A glutamate in a loop near the end of the target's chain stands out at this site, because both helices of the starting binder converge on it. The target is a septum formation family protein from Micrococcales, possibly just one domain of it, and the design is a 63-residue minibinder.

Target sequence: MRTFTRPAAVASAALLLVGLSGCSESVFDLEVGDCMNSPDVADEELSSVSTVPCDEPHDAEAYAAMMFEDGDFPGLQGVVSASEAYCLDEFETFIGLPYDASELGVTSIYPTQDSWDRLDDREVLCLVIDEQGDVTGSLEGAQR

Starting binder: RQRQLNFIFSENFVKNSFRAIVKHLRALLEEDDDERRRRRMRRLRRIRRRFARAYYYLRFKRQ

In silico complex, binder last:
Amino acid sequence: MRTFTRPAAVASAALLLVGLSGCSESVFDLEVGDCMNSPDVADEELSSVSTVPCDEPHDAEAYAAMMFEDGDFPGLQGVVSASEAYCLDEFETFIGLPYDASELGVTSIYPTQDSWDRLDDREVLCLVIDEQGDVTGSLEGAQR
Amino acid sequence: RQRQLNFIFSENFVKNSFRAIVKHLRALLEEDDDERRRRRMRRLRRIRRRFARAYYYLRFKRQ
């Protein structure tokens, strides 16, 4: 007796559908430890990011986050300055070198006036970027 | 809804970014697979844009 309902054929079709790699994720859903394809500098405002599993090739990793206190939006210069100072301090702890001695790059991601006011966004997220090549795993302790 | 980005630049990063551009250009000349070639092109564009912006930024800070 032969049946056409054997799961093997269906499983093969399902595996083809799951073969998508690199998922677009909302910038608001990023967390410390996430790995991704680095955002482009041409995108001064960012709504989504191409995240990947950390054991697959990537060139960026989120390594630290902080929250601003509730209150009035500090202004663009205030937010930028605080975000930069925080991310550079945390960089030294994470990588094991001061930023000025490192070959790696840093990007801070921080609230806009709109996300602050409408979403109560208070988060600064720090990304490390490796221009040289695809990374697997974490850059923690890389001393590069 | 969106967040802002700020890229932070140092001289060591800029030097490394230039080395990365040379490396990826050489690898592109040897890449046979169309999908890997397109991915390398996209990465190279991002690196080149960061390099150009960083070079401009550091030049102004040195004036």
């Amino acid at each position: 007796m032969r049946t056409f309902t054997r799961p093997a054929a269906v499983a093969s079709a399902a595996l083809l559908l799951v073969g998508l790699s690199g998922c677009s994720e909302s910038v608001f859903d990023l967390e410390v430890g996430d790995c991704m394809n680095s955002p482009d500098v041409a995108d001064e405002e960012l709504s989504s990011v191409s995240t990947v599993p950390c054991d697959e090739p990537h060139d960026a990793e989120a390594y630290a986050a902080m929250m601003f206190e509730d209150g009035d939006f500090p202004g663009l210069q205030g937010v930028v300055s605080a975000s930069e100072a925080y991310c550079l301090d945390e960089f030294e702890t994470f990588i094991g070198l001061p930023y000025d001695a490192s070959e790696l790059g840093v990007t801070s991601i921080y609230p806009t006036q709109d996300s602050w006011d409408r979403l109560d966004d208070r988060e600064v997220l720090c990304l490390v970027i490796d221009e040289q090549g695809d990374v697997t795993g974490s850059l923690e302790g890389a001393q590069r | 809804r969106q967040r802002q980005l700020n890229f932070i630049f140092s001289e060591n990063f800029v030097k490394n970014s230039f080395r990365a551009i040379v490396k990826h250009l050489r690898a592109l000349l040897e890449e046979d697979d169309d999908e890997r070639r397109r991915r390398r092109m996209r990465r190279l564009r991002r690196i080149r844009r960061r390099f150009a912006r960083a070079y401009y930024y550091l030049r102004f800070k040195r004036q």

Every structure and every effect on binding here is computed, and none has been tested experimentally.

That glutamate is E131, on a broadly acidic surface. The binder's N-terminal loop lies near target F28, its short strand pairs with the target strand running from V106 to Y110, and its helices cover the loops around D40, E103 and E131.

When R3Y+A20T is applied in trial 1, predicted binding weakens sharply. The complex cannot be modeled reliably, so only the old contacts offer clues. Binder R3 lies against target V27, F28, I109 and Y110 and forms salt bridges with D121 and E123, which tyrosine cannot do. Threonine also adds bulk where binder A20 meets target E131 and Q132. Either could be responsible.

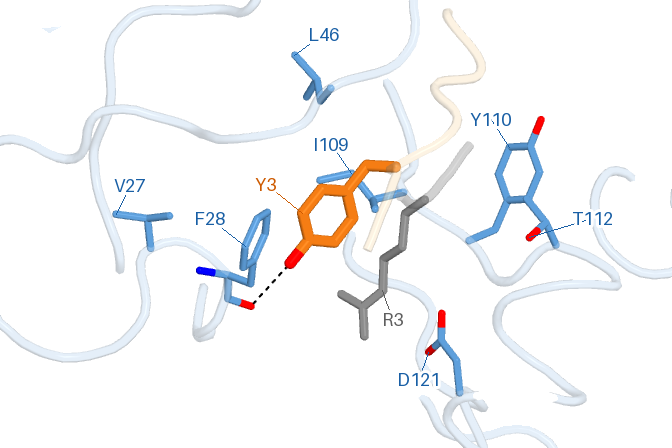
R3Y near target F28, Y110 and D121, with the old side chain gray, the new one orange and target residues blue. In every panel, a dashed line is a polar contact in that particular model; the description keeps to bonds found in a majority of the models.

For the F7W+R46K variant of trial 2, predicted affinity declines steeply, and the binder's placement is uncertain. Binder F7 normally nestles among target P39, D40, V41, T107 and I129, while R46 hydrogen-bonds to S38 and pairs with D59. A larger ring and a shorter basic side chain might together unsettle this loop.

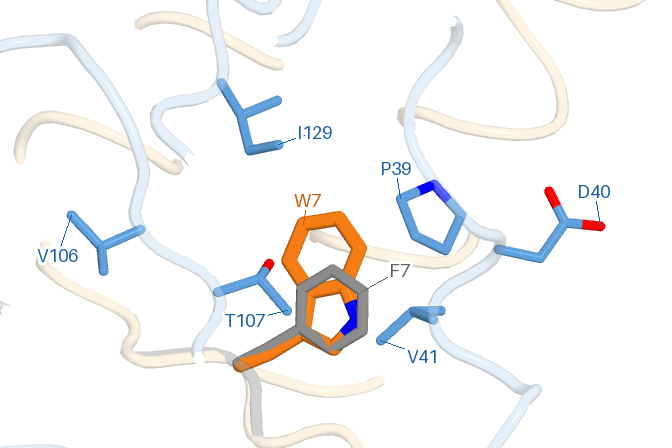
F7W among target P39, V41, T107 and I129.

Against the current lead, still the starting design, N6S+F7W+R46K loses heavily on predicted affinity in trial 3. Again there is no trustworthy model. Binder N6 pairs through its backbone with target S108 and rests on Y110, and shortening it to serine does not rescue the other two changes.

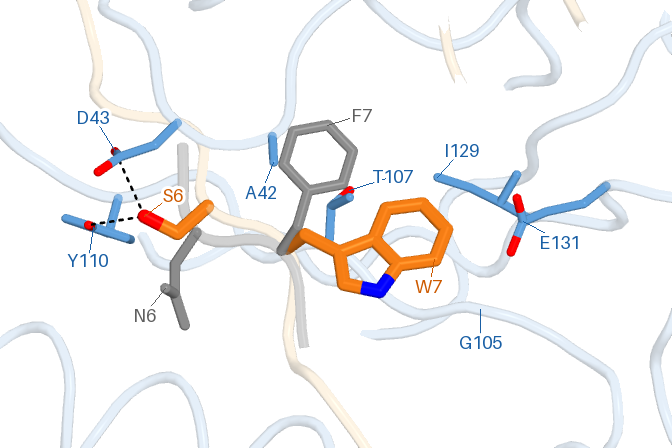
F7W and N6S, with target T107, Y110 and I129.

Introduced in trial 4, F9W+F13Y produces a loss in predicted binding. Binder position 9 only grazes the target with either ring. Y13 gains a hydrogen bond to target E131 but gives up the packing F13 had on L104, and binder S17 loses its own bond to E131. The new hydroxyl may simply displace an existing partner.

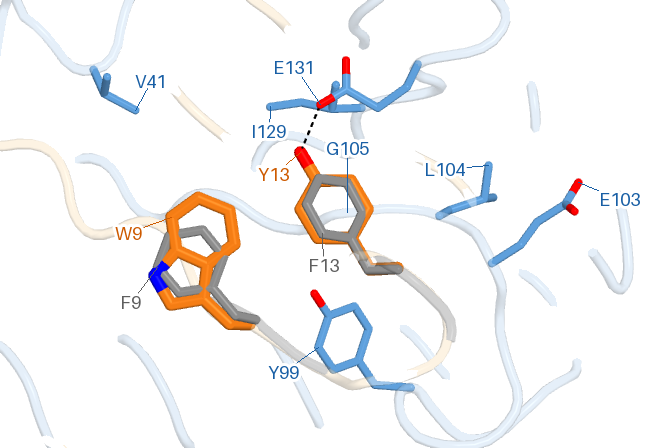
F13Y and F9W, with target V41, Y99, L104 and E131.

With R1Q+R3P+R53Q in trial 5, binding is expected to weaken greatly, and no dependable arrangement emerges. The binder loses R1, which pairs with target D114, R3, which pairs with D121 and E123, and R53, which bonds to the V41 backbone. Shedding positive charge is plausibly costly here, and proline also lacks a backbone NH for hydrogen bonding.

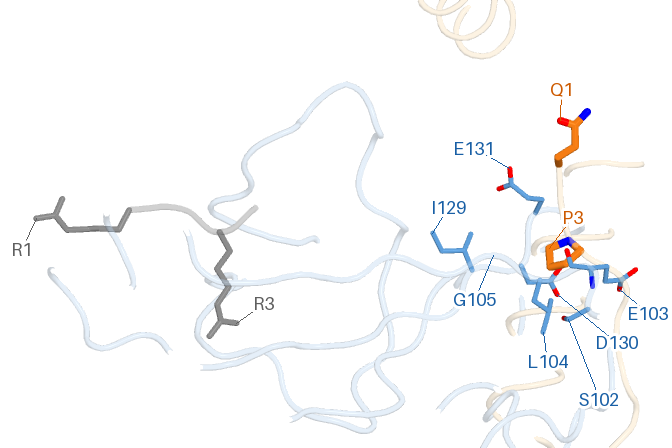
R3P and R1Q, with the variant laid onto the earlier design's pose and target E103, L104 and E131 drawn.

For R1F+F9L in trial 6, computed affinity declines. Binder F1 keeps the packing on target F28, R118 and L119 and removes a like-charge encounter with R118, but forfeits the D114 salt bridge. L9 has no lasting contact, and binder F7 slips off target P39 and D40. The cost could come from either change.

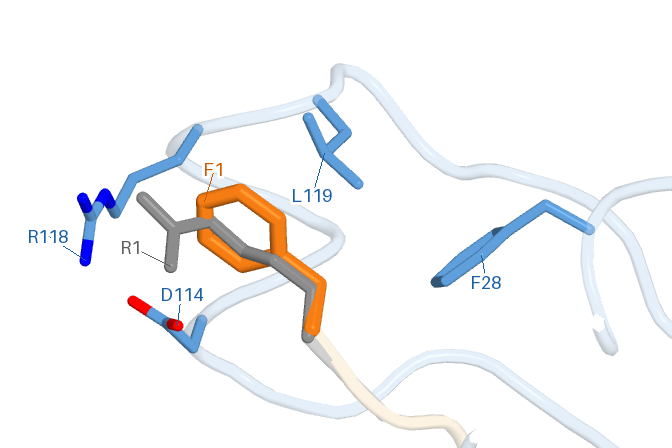
R1F beside target F28, D114, R118 and L119.

In trial 7, R1K+F7Y+R46M falls far behind the current lead on predicted affinity. With no credible docked structure, I can only note that lysine keeps the charge at position 1, tyrosine adds a hydroxyl to a largely nonpolar niche, and methionine cannot reproduce the polar bonds from binder R46 to target S38 and D59.

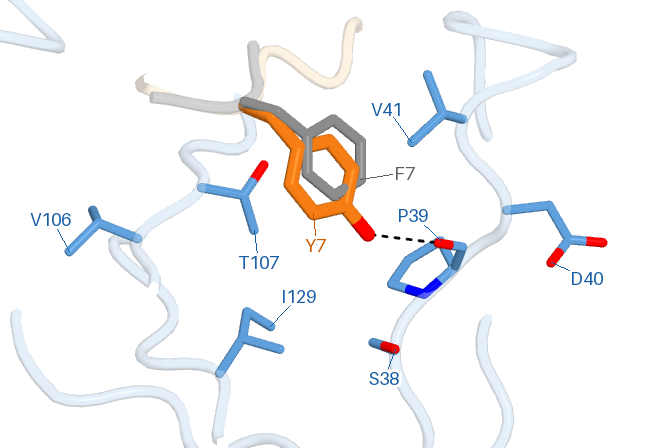
F7Y among target P39, V41, T107 and I129.

Trial 8 introduces F9I+A20Q, which produces a large loss in predicted binding and leaves the binding mode unresolved. Binder F9 hardly meets the target, whereas A20 sits against E131 and Q132. Glutamine may be too big there, though F9 could also matter to the binder's own fold.

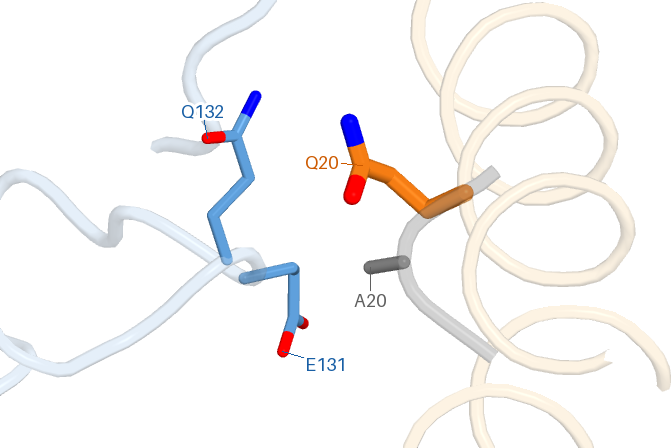
A20Q next to target E131 and Q132.

When R1L+R19H+R53V is applied in trial 9, modeled binding weakens drastically, with no well-defined complex. The binder arginines that met target D114, E103 and the V41 backbone all become shorter and largely uncharged. As in trial 5, lost charge is a reasonable suspect.

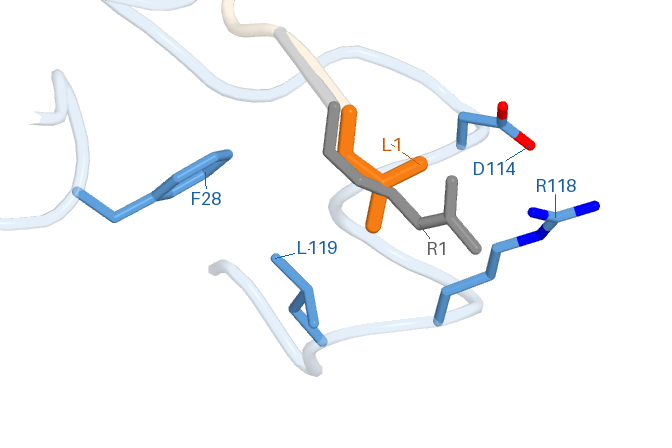
R1L beside target F28, D114, R118 and L119.

For L5M+F13M+A20V in trial 10, predicted affinity drops a long way, and the binder again finds no convincing position. Binder L5 fits against target P39, L46, T107 and I109, and F13 covers L104, G105 and E131. Flexible methionines may fill these places less well, and valine is another enlargement of A20.

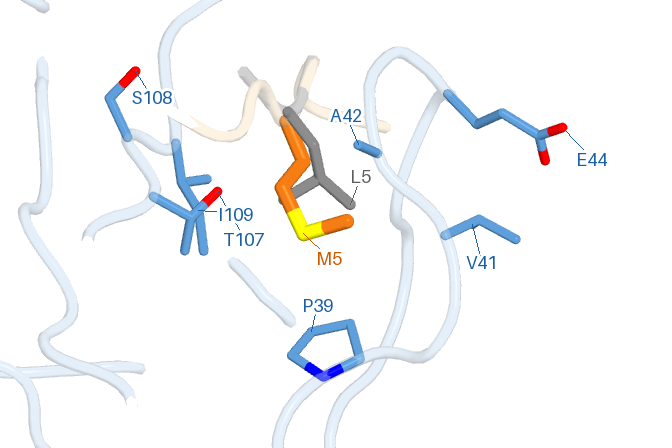
L5M among target P39, T107 and I109.

Against the current lead, N6S+R42E wins on predicted affinity in trial 11, and both changes are carried forward. Binder S6 keeps the backbone pairing with target S108 and exchanges packing on Y110 for a hydrogen bond to E84. Position 42 makes no persistent contact before or after. The new bond is an attractive explanation, but E42 could act indirectly, perhaps by easing repulsion within an arginine-rich helix.

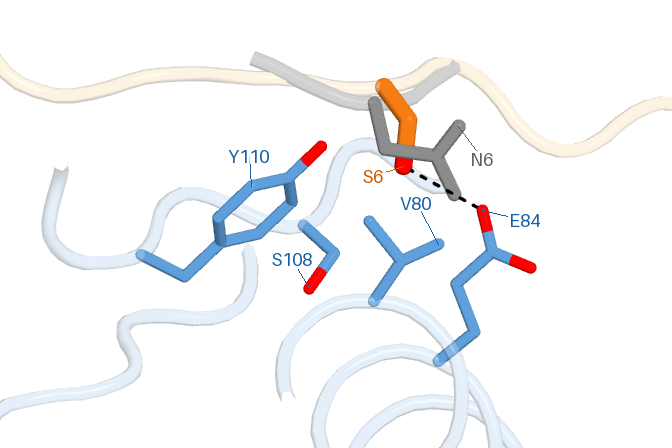
N6S with target E84, S108 and Y110.

Introduced into this new lead in trial 12, R46K+I47M produces a gain in predicted binding, and the pair is kept. By now binder R46 only bonds to the target S38 backbone and rests on D40; lysine does both and also bonds to the S38 side chain. M47 touches E131 more lightly than isoleucine did, and binder K23 gains a bond to target Q132. Lysine's failures in trials 2 and 3 therefore seem to depend on its company.

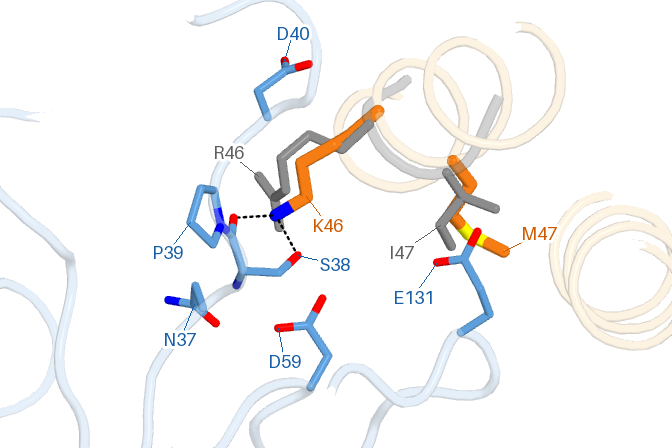
R46K and I47M, with target S38, D40 and E131.

With Q4V+F13Y+R49H in trial 13, binding should weaken, by prediction. Binder V4 preserves the contacts of Q4 with target Y110 and T112. Y13 again bonds to E131, this time losing E103, and H49 reduces a salt bridge with D40 to a hydrogen bond. The binder's N-terminal loop also loses contacts with target V27, F28 and T112, so several explanations fit.

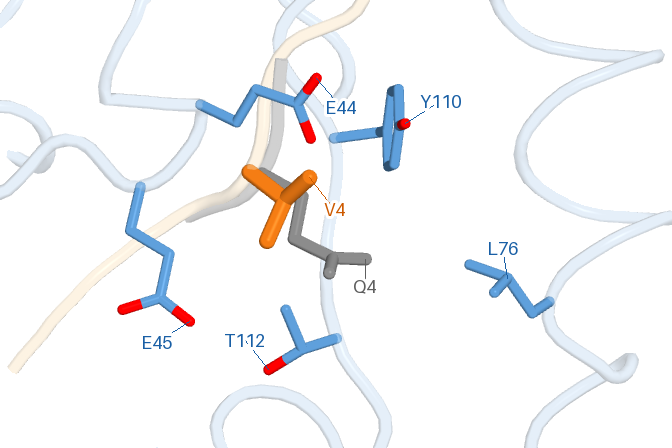
Q4V beside target Y110 and T112.

For F7Y+K46N in trial 14, modeled affinity declines. Binder Y7 stays on target V41 and T107 but leaves D40, with no new bond for its hydroxyl. N46 still touches D40 but loses the hydrogen bonds to S38, probably because it is too short, and it carries no charge.

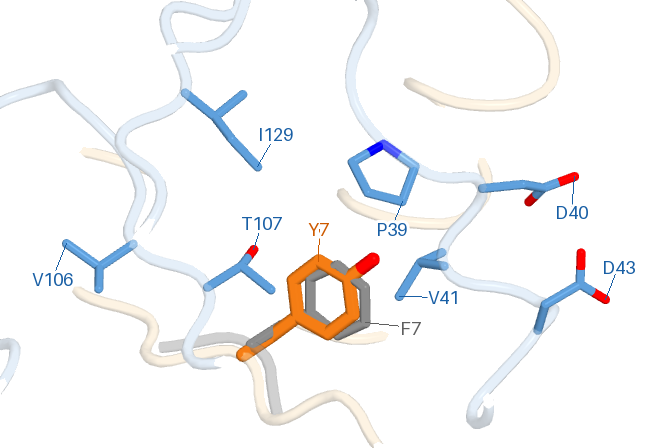
F7Y with target D40, V41 and T107.

In trial 15, F7W+I8V+S10T beats the current lead on predicted affinity and takes its place. Binder W7 trades target D40 for I129 while keeping V41 and T107. V8 lets go of L88 but preserves its backbone bonds to Y99 and V106, and T10 still rests on Y99, though without serine's hydrogen bonds. Tryptophan appeared in large losses earlier, so its fit may depend on these new neighbors or on the changes kept since.

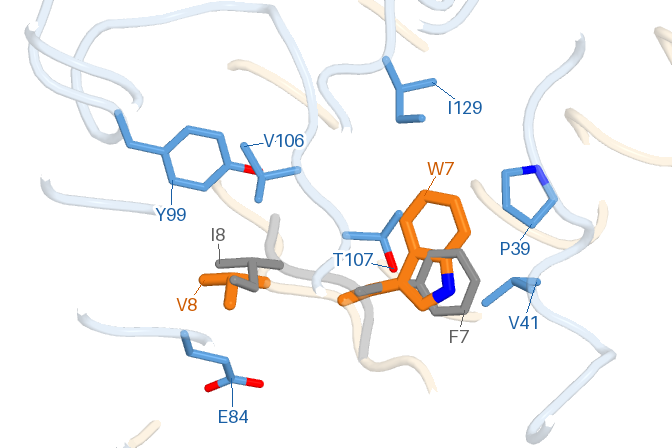
F7W and I8V, with target V41, Y99, V106, T107 and I129.

Introduced in trial 16, R43K+R50M produces a severe loss in predicted binding, and the model cannot place the binder with confidence. Binder R43 only brushes the target, but R50 ties two loops together, bonding to S38 and the P39 backbone and forming a salt bridge with E131. Methionine can do none of this, making it the likelier cause.

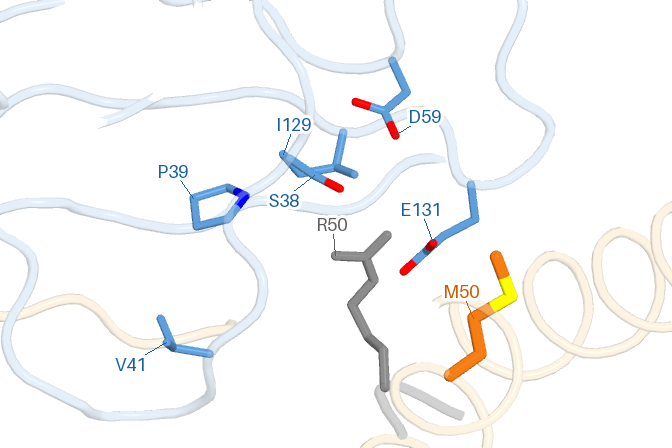
R50M among target S38, P39, V41 and E131.

When R3K+L5T+S17N is applied in trial 17, predicted binding weakens greatly, and the binder shifts on the target. Binder K3 keeps the salt bridge to target D121 but not to E123. T5 gains hydrogen bonds to T107 and S108 while abandoning the nonpolar contact with L46 and I109, and N17 still bonds to E131 but no longer packs against it. The added polar bonds apparently do not repay what is lost.

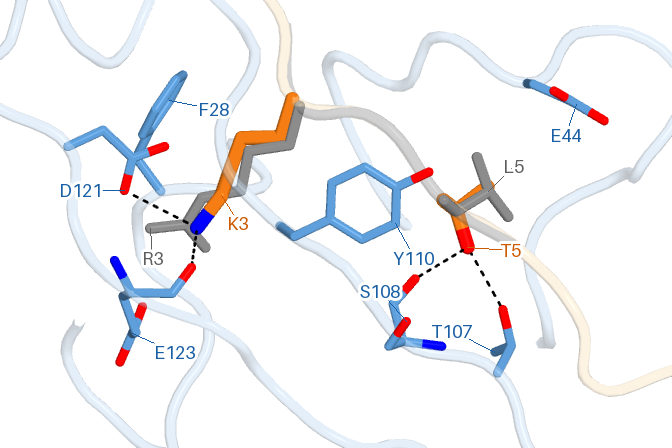
R3K and L5T, with target F28, T107, D121 and E123.

The best design overall comes from trial 15 and carries N6S+F7W+I8V+S10T+R42E+R46K+I47M. It is predicted to bind far better than the start, with a confidently modeled interface.

Final binder: RQRQLSWVFTENFVKNSFRAIVKHLRALLEEDDDERRRRRMERLRKMRRRFARAYYYLRFKRQ

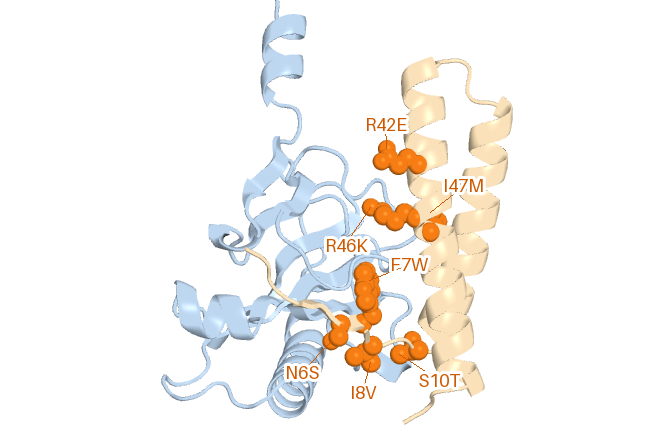
The whole final complex, with the target pale blue, the binder pale orange and side chains that differ from the start as orange spheres.

Since the changes always came in groups, preferences at single positions remain inferences. The predictions favor a binder strand paired along target V106 to Y110, with leucine at 5 against L46 and I109, a small hydrogen-bonding residue at 6 facing E84, an aromatic ring at 7 over V41, T107 and I129, and a branched nonpolar residue at 8 by Y99. On the first helix, they favor phenylalanine at 13, serine at 17 and alanine at 20 around target E131.

They also favor long basic side chains on the binder: R3 for target D121 and E123, R19 for E103, K46 for S38, R49 for D40, and R50 bridging S38 and E131. Variants that remove such charges, replace R1 or F9, enlarge A20 or put tyrosine at 7 or 13 all fare worse in the models, so those are the changes to avoid. Context matters, though: the three changes that fail together in trial 3 all appear in the best design.